Side-chain chemistry at the interface of a minibinder and a RelE/ParE toxin

The starting design was a 67-residue minibinder, modelled with its helices and loops lying across a type II toxin-antitoxin system RelE/ParE family toxin from Polaribacter. Every structure and every effect on binding described here came from computation, not experiment.

Target sequence: MVTSISIVWSDKAKADLRYIHDRILDRTKSRNNAKNVKLDILHASKNIEFVEQYQVDEFLGKPFRRIIVRHFKLIYFVESKSSIIILEVFDSYRNPIEIRR

Starting binder sequence: DDPEDYSDAELSRRAERAFKSADIALHYAQIFADVIDERRRAGQPPSPQLLLMDRLARAVYRRRLRQ

In silico complex, binder last:
């Protein structure tokens, strides 16, 4: 039996995704580019089949893990074997100061 | 590793290591507080692990402010 995991996006992470979408739209003037970036990020989160699938974030350490999509990072918190929370999403080029590697 | 198996002491040590400055500790404390509020508004009690991480991030924040 395949056990699904709970993937919850925090309100912060949802706002981050909207900001990223809007910024790409403004910069490129392309609805398709903004939509595709947003979809790539959402798709990556849906590909999580077990909580330890992606690498531990090097700066934060366990129990924080990160997904890299293009040049964006999704930081997620492993709450249990069956539950993660997407805490934030940020552009690694524009606002890395607190998490800079 | 199974995150459910972490003792409170182990999780506390990991929080100290993760939240290296007062600014970082506050940043994640605010995120955890918001998640807790979201869960409560949805009628879903926050997990013990989530509540503990919020408390630990705030404790680390207070400690680093004194440094």
């Amino acid at each position: 039996m395949v056990t699904s995991i709970s993937i919850v996006w925090s309100d912060k992470a949802k706002a981050d995704l909207r900001y990223i979408h809007d910024r790409i739209l403004d910069r490129t003037k392309s609805r398709n580019n903004a939509k595709n970036v947003k979809l790539d990020i959402l798709h990556a989160s849906k590909n999580i089949e077990f909580v330890e699938q992606y690498q531990v974030d090097e700066f934060l350490g366990k129990p924080f893990r990160r997904i890299i999509v293009r040049h964006f990072k999704l930081i997620y918190f492993v709450e249990s074997k069956s539950s993660i929370i997407i805490l934030e999403v940020f552009d690694s080029y524009r606002n890395p100061i607190e998490i800079r590697r | 590793d199974d995150p459910e198996d972490y003792s409170d002491a182990e999780l506390s040590r990991r929080a100290e290591r993760a939240f290296k400055s007062a600014d970082i500790a506050l940043h994640y404390a605010q995120i955890f507080a918001d998640v807790i509020d979201e869960r409560r508004r949805a009628g879903q009690p926050p997990s013990p692990q989530l509540l503990l991480m919020d408390r630990l991030a705030r404790a680390v924040y207070r400690r680093r402010l004194r440094q």

The binder's second helix ran over the target's strands, bringing binder H27, Y28, I31, F32 and V35 against a surface that included target F64, F77, I85, L87 and E88. Its first helix and the following loop met the target loop from F59 to P63, and its third helix touched target F64, F77 and I85. The N-terminal tail reached target S80 and K81. All mutations below were in the binder, and each mutant was compared with the parent sequence, meaning the best design up to that point.

1. The first mutant combined E4Y and E38R. In the tail, E4 had rested on target S80, while E38 in the second helix had touched target S10 and hydrogen bonded to the backbone of target D11, close to its negative charge. Predicted affinity improved over the starting design, and both mutations were kept. Y4 packed on target S80 and K81, and R38 took over from binder R41 in forming a salt bridge with target D11. Relief of charge repulsion and broader tail packing were both plausible causes.

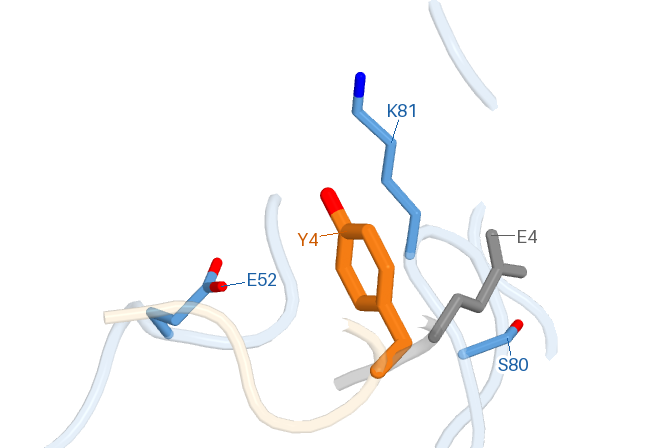
E4Y beside target E52, S80 and K81, with the old side chain in gray, the new one in orange and target residues in blue. Throughout, dashed lines are the polar contacts of just the one model drawn; a bond that most other predictions lack is treated as absent in the text.

2. I31V and F32N changed the middle of the second helix, where I31 had packed on target K12 and L87, and F32 on target F64, F77 and L87. The modelled complex bound far less tightly than that of the parent sequence. V31 retained its partners, but N32 only grazed target L87 and the binder shifted position. Replacing an aromatic ring with a small polar amide probably left this hydrophobic patch poorly covered.

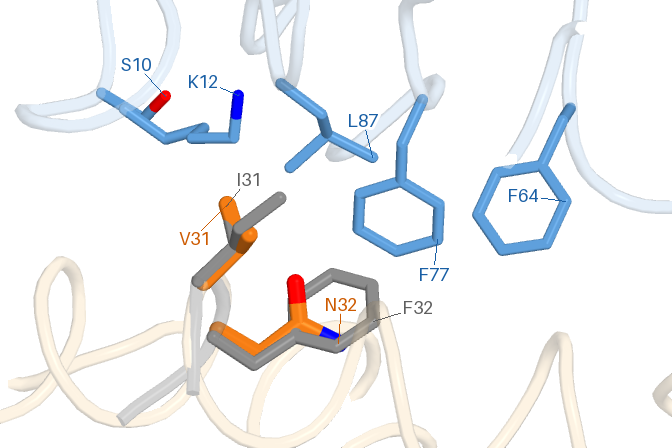
I31V and F32N with target K12, F64, F77 and L87.

3. S7T and Q44R altered loop residues that had no lasting contact with the target. The pair appeared inconsequential for predicted binding, and the parent sequence was retained. T7 stayed clear and R44 just brushed target S6, as expected for positions at the margin of an interface.

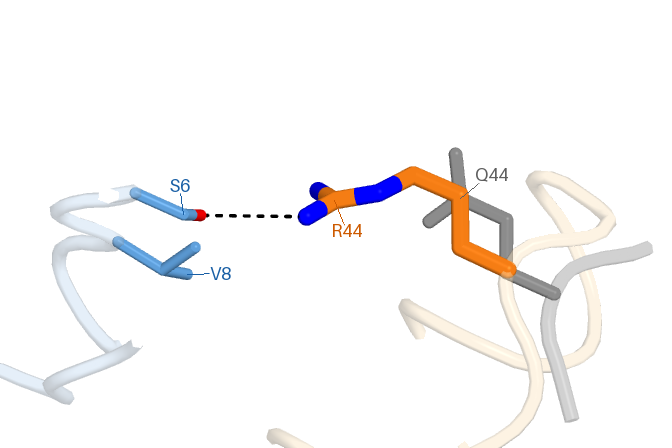
Q44R near target S6 and V8.

4. A18L enlarged a first-helix residue that had sat on target L60, and I31A shortened the residue lying on target K12 and L87. This form of the binder was predicted to grip the target much less tightly. L18 reached target L60, G61 and F64, but A31 scarcely touched target S10 and L87, and hydrogen bonds from binder K20 and H27 were lost. Crowding at position 18, a gap at position 31, or both could have unsettled the fit.

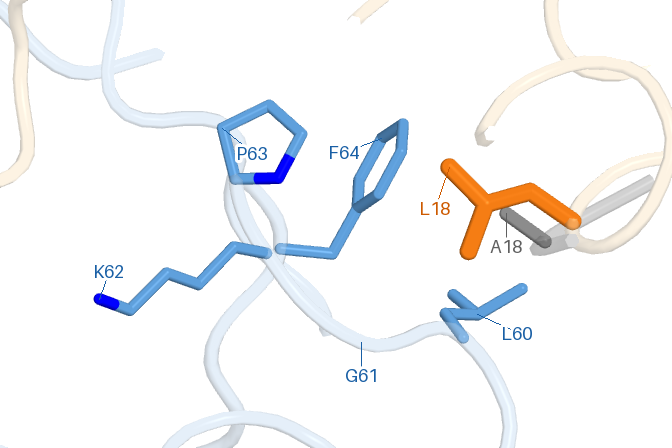
A18L against the target segment from L60 to F64.

5. Next came K20M and V35A. The loop residue K20 had packed on target F59 and hydrogen bonded to its backbone, and V35 in the second helix had covered target S10 and I85. Computed affinity declined sharply from the parent sequence. M20 kept the packing without the hydrogen bond, and A35 touched only target I85. Either loss might have been responsible, since the mutations were not separated.

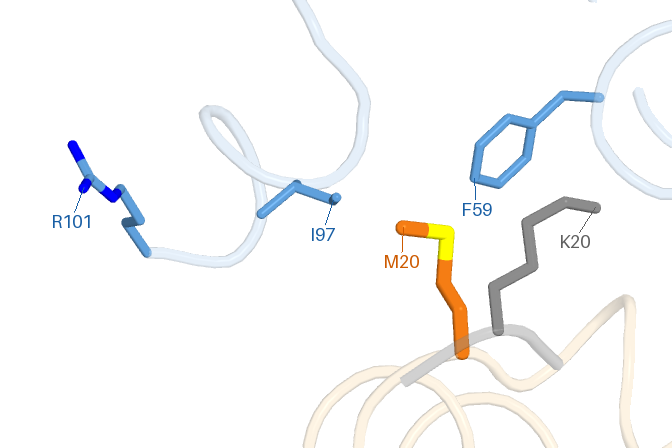
K20M with target F59, I97 and R101.

6. D8P and D54H replaced aspartates in the first and third helices, neither in steady contact with the target. The complex with this mutant was predicted to bind more tightly, and it became the parent sequence. The new residues made no steady contacts either, but binder Y4 gained target V51 and E52, and binder Y6 gained target P63. Proline suits the start of a helix and may have helped orient the tail, although the contacts offered no direct explanation.

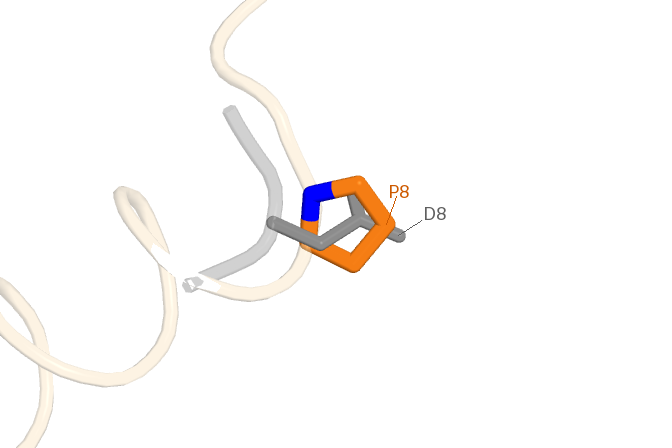
D8P, with no target residue close enough to be drawn.

7. F19L and I24M exchanged one hydrophobic side chain for another at each site. F19, in the loop after the first helix, had packed on target F64, and I24, in the second helix, on target F59 and R100. The pair appeared detrimental to predicted binding. L19 lost steady contact and M24 kept only target F59, which suggested that reach and shape mattered here as well as hydrophobicity.

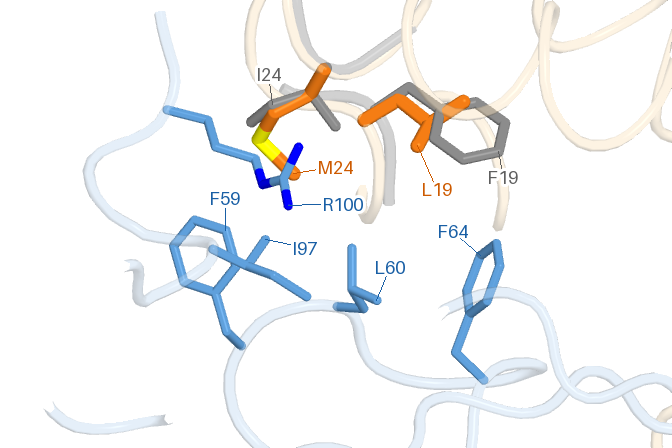
F19L and I24M with target F59, L60, F64, I97 and R100.

8. D2E and Y4L changed the tail. D2 had only brushed target K81, whereas Y4 had packed on target V51, E52, V78, S80 and K81 and hydrogen bonded to that E52. In the model, this form gripped the target about as tightly as the parent sequence, and it was not adopted. L4 kept target V51, E52 and K81, while E2 formed a salt bridge with target R65 but approached the like charge of target E52. Gains and losses may have cancelled.

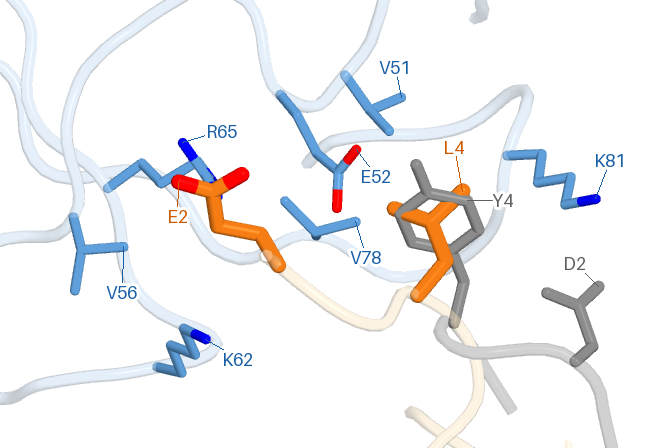
D2E and Y4L with target V51, E52, K62, R65, V78 and K81.

9. A18H was paired with D23P. A18 had by now packed on target L60 and F64, and D23 in the second helix had no steady partner. Predicted affinity fell far below that of the parent sequence. H18 traded the packing for a hydrogen bond to the backbone of target L60, P23 touched target R100, and binder Y4 lost much of its contact. The bulky imidazole probably fitted poorly, though proline could also have disturbed its helix.

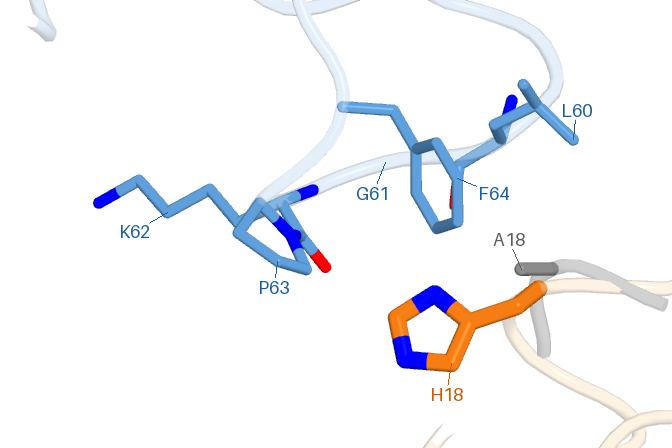
A18H beside the target segment from L60 to F64.

10. R38S and R39F removed the second-helix arginines that had formed salt bridges with target D11 and E79, respectively. The modelled complex bound about as tightly as before, so the parent sequence stayed. S38 had no steady contact, and F39 packed on target V8. The salt bridges may have been worth little, as is common near solvent, or the new packing may have compensated.

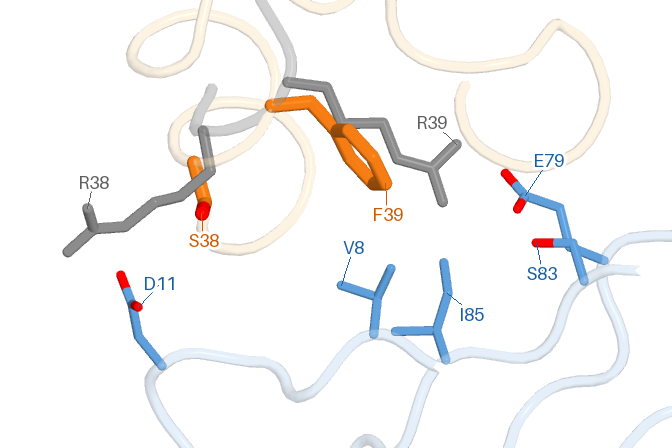
R38S and R39F with target V8, D11, E79 and I85.

11. A18I and F32R changed the alanine on target L60 and F64 and the phenylalanine on target F64, F77 and L87. The combination appeared severely detrimental to predicted binding. No reliable binding arrangement emerged, so new contacts could not be assigned. A charge on a hydrophobic patch and a branched side chain in a snug site were both likely liabilities.

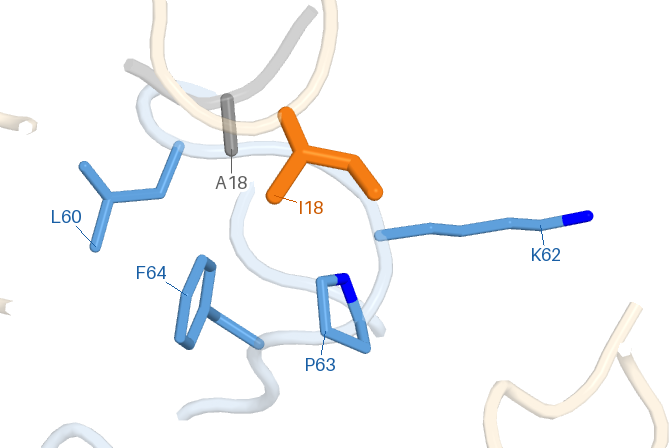
A18I with target L60, K62, P63 and F64.

12. F19K and D23N replaced the loop phenylalanine on target F64 and a helix aspartate with no steady contact. This form was predicted to grip the target far less tightly. Neither new residue held a contact, the binder moved, and its Y4 left target V51, E52 and V78. Together with mutant 7, this suggested that the ring of F19 helped seat the binder.

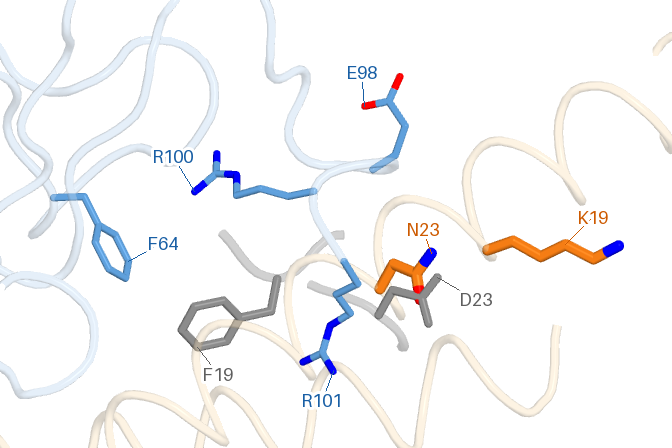
F19K and D23N with target F64, E98, R100 and R101.

13. R14K and A18S both lay in the first helix, where R14 had packed on target K62, and A18 on target L60 and F64. Computed affinity declined from the parent sequence. K14 touched target K62 and P63, and S18 kept the packing while adding a hydrogen bond to the backbone of target L60. The contacts did not explain the decline, although burying a hydroxyl can cost more than its hydrogen bond returns.

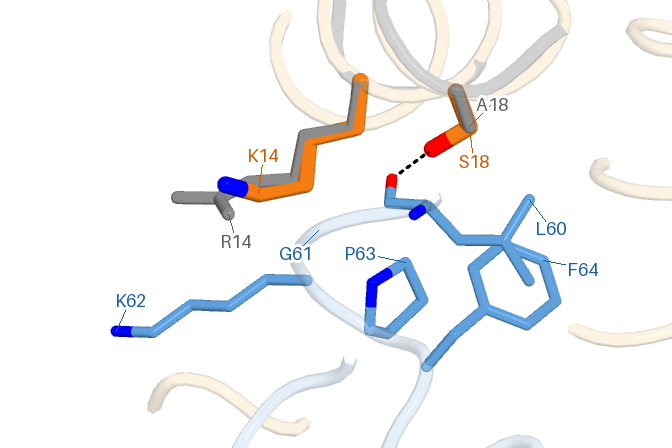
R14K and A18S along the target segment from L60 to F64.

14. H27S came with Q49L. H27 in the second helix had hydrogen bonded to target E88 and packed on it and target R100, while Q49 in the third helix had skimmed target F77, V78 and E79. The complex was predicted to bind less tightly than that of the parent sequence. L49 packed on target F77 and E79, but S27 held no contact and binder Y4 again lost partners. Serine was probably too short to stand in for histidine.

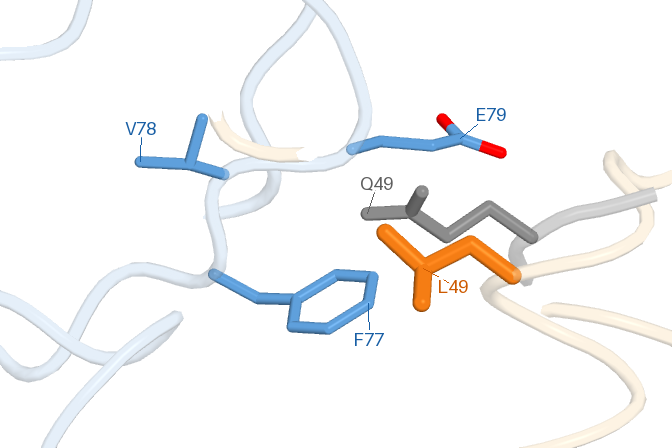
Q49L with target F77, V78 and E79.

15. P3A changed a tail residue with no steady contact, and R14L changed the arginine lying on target K62. The pair appeared beneficial to predicted binding and was carried into the parent sequence. A3 lightly touched target V51, E52, R65 and V78, L14 packed on target K62 and P63, and binder I24 and Y28 gained target I97. Leucine could cover the hydrocarbon part of the lysine without bringing another positive charge, though a more flexible tail might also have helped.

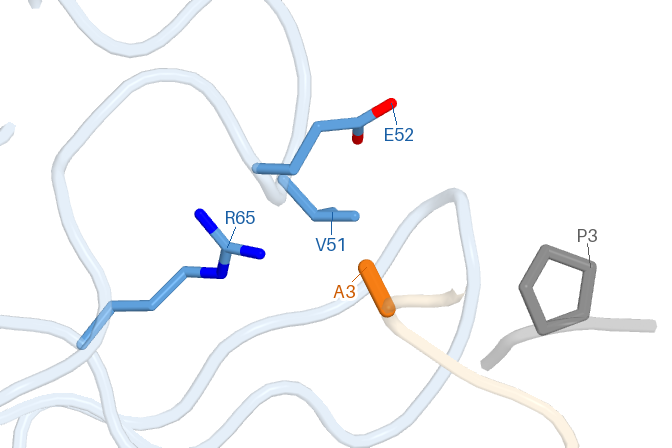
P3A near target V51, E52 and R65, with the old binder laid onto the new pose.

16. L14I and M53F altered the leucine on target K62 and P63 and the third-helix methionine on target P63, F64 and F77. This form had a much weaker predicted grip on the target. I14 hardly reached its partners, F53 kept those of methionine, and binder A18 lost target F64. Branching near the backbone may have shortened the reach at position 14, or the rigid ring may have wedged the surfaces apart.

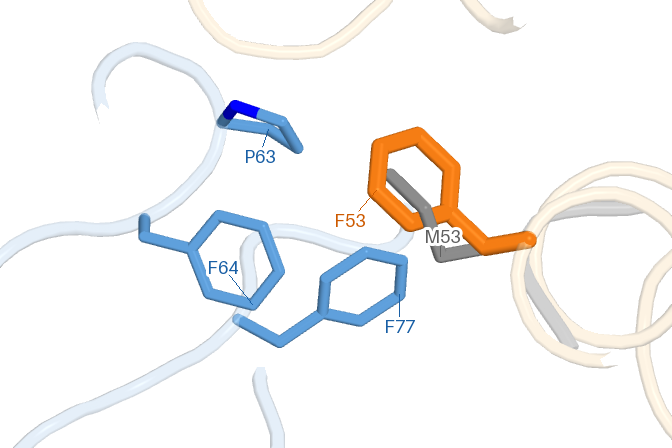
M53F against target P63, F64 and F77.

17. K20F and S47V replaced loop residues that had each packed on and hydrogen bonded to a partner, K20 to the backbone of target F59 and S47 to target E79. Predicted affinity showed no real departure from the parent sequence, which was kept. F20 turned to target I97 and R101, V47 still packed on target E79, and binder Q49 gained a hydrogen bond to the backbone of target V78. These contacts may have offset the losses. The K20 hydrogen bond thus seemed replaceable, casting some suspicion on V35A in mutant 5.

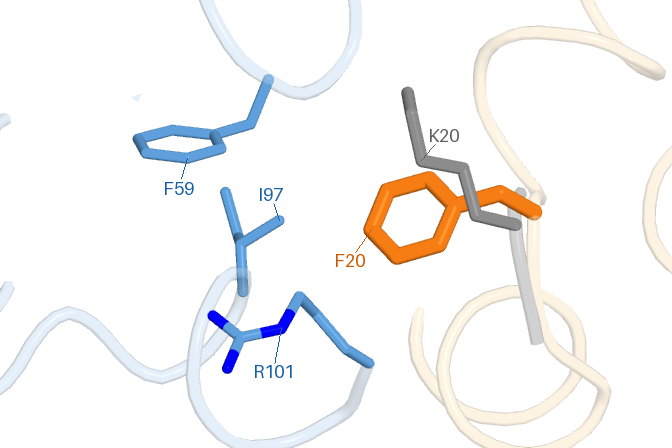
K20F with target F59, I97 and R101.

18. I24K and R39H changed the second helix, where I24 had packed on target F59 and I97, and R39 had formed a salt bridge with target E79. The modelled complex bound less tightly than that of the parent sequence. K24 only grazed target E98, H39 packed on target V8, and binder K20 and Y28 lost packing on target F59 and I97, respectively. Because mutant 10 had tolerated losing R39, placing a charge at the hydrophobic position 24 was the likelier cause.

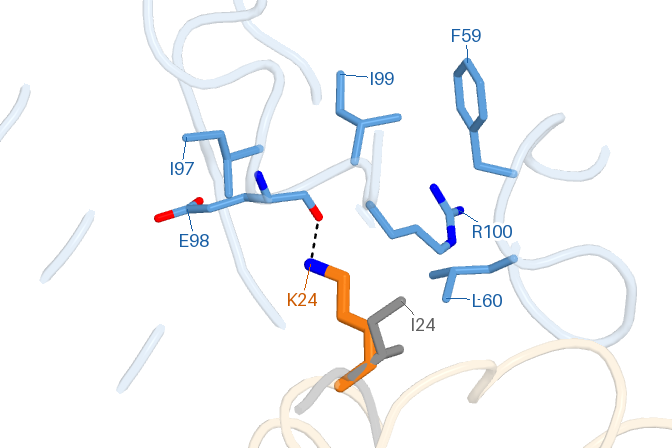
I24K with target F59, L60, I97 and E98.

The best design overall was mutant 15, which carried P3A, E4Y, D8P, R14L, E38R and D54H. Its interface was modelled with confidence, and it was predicted to bind far better than the starting design.

Final binder sequence: DDAYDYSPAELSRLAERAFKSADIALHYAQIFADVIDRRRRAGQPPSPQLLLMHRLARAVYRRRLRQ

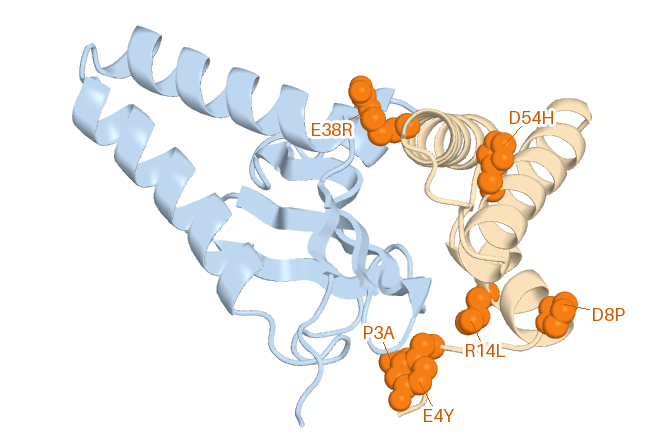
The final complex, with the target in pale blue, the binder in pale orange and the side chains that differ from the start as orange spheres.

Since the mutations came in pairs, the preferences at single positions remained inferences. The predictions favored a hydrophobic core over target L60, F64, F77 and L87, carried by aromatic binder residues at 19, 28 and 32 and flexible methionine at 53. Beside them, they favored isoleucine at binder positions 24 and 31 and valine at 35, covering target F59, I97, L87 and I85. The target loop from L60 to P63 was best matched by a small alanine at 18 and a leucine at 14, and target E88 by hydrogen bonds from binder H27 and the unaltered Y28.

The edges allowed more choice. The predictions favored a sizeable tyrosine or leucine at binder position 4 and no acidic residue at 38 beside target D11, while the salt bridges from positions 38 and 39 and the hydrogen bonds from 20 and 47 could be traded for other contacts. They argued against polar or charged replacements at 19, 24 and 32, anything larger than alanine at 18, and trimming 31 or 35 to alanine or 27 to serine.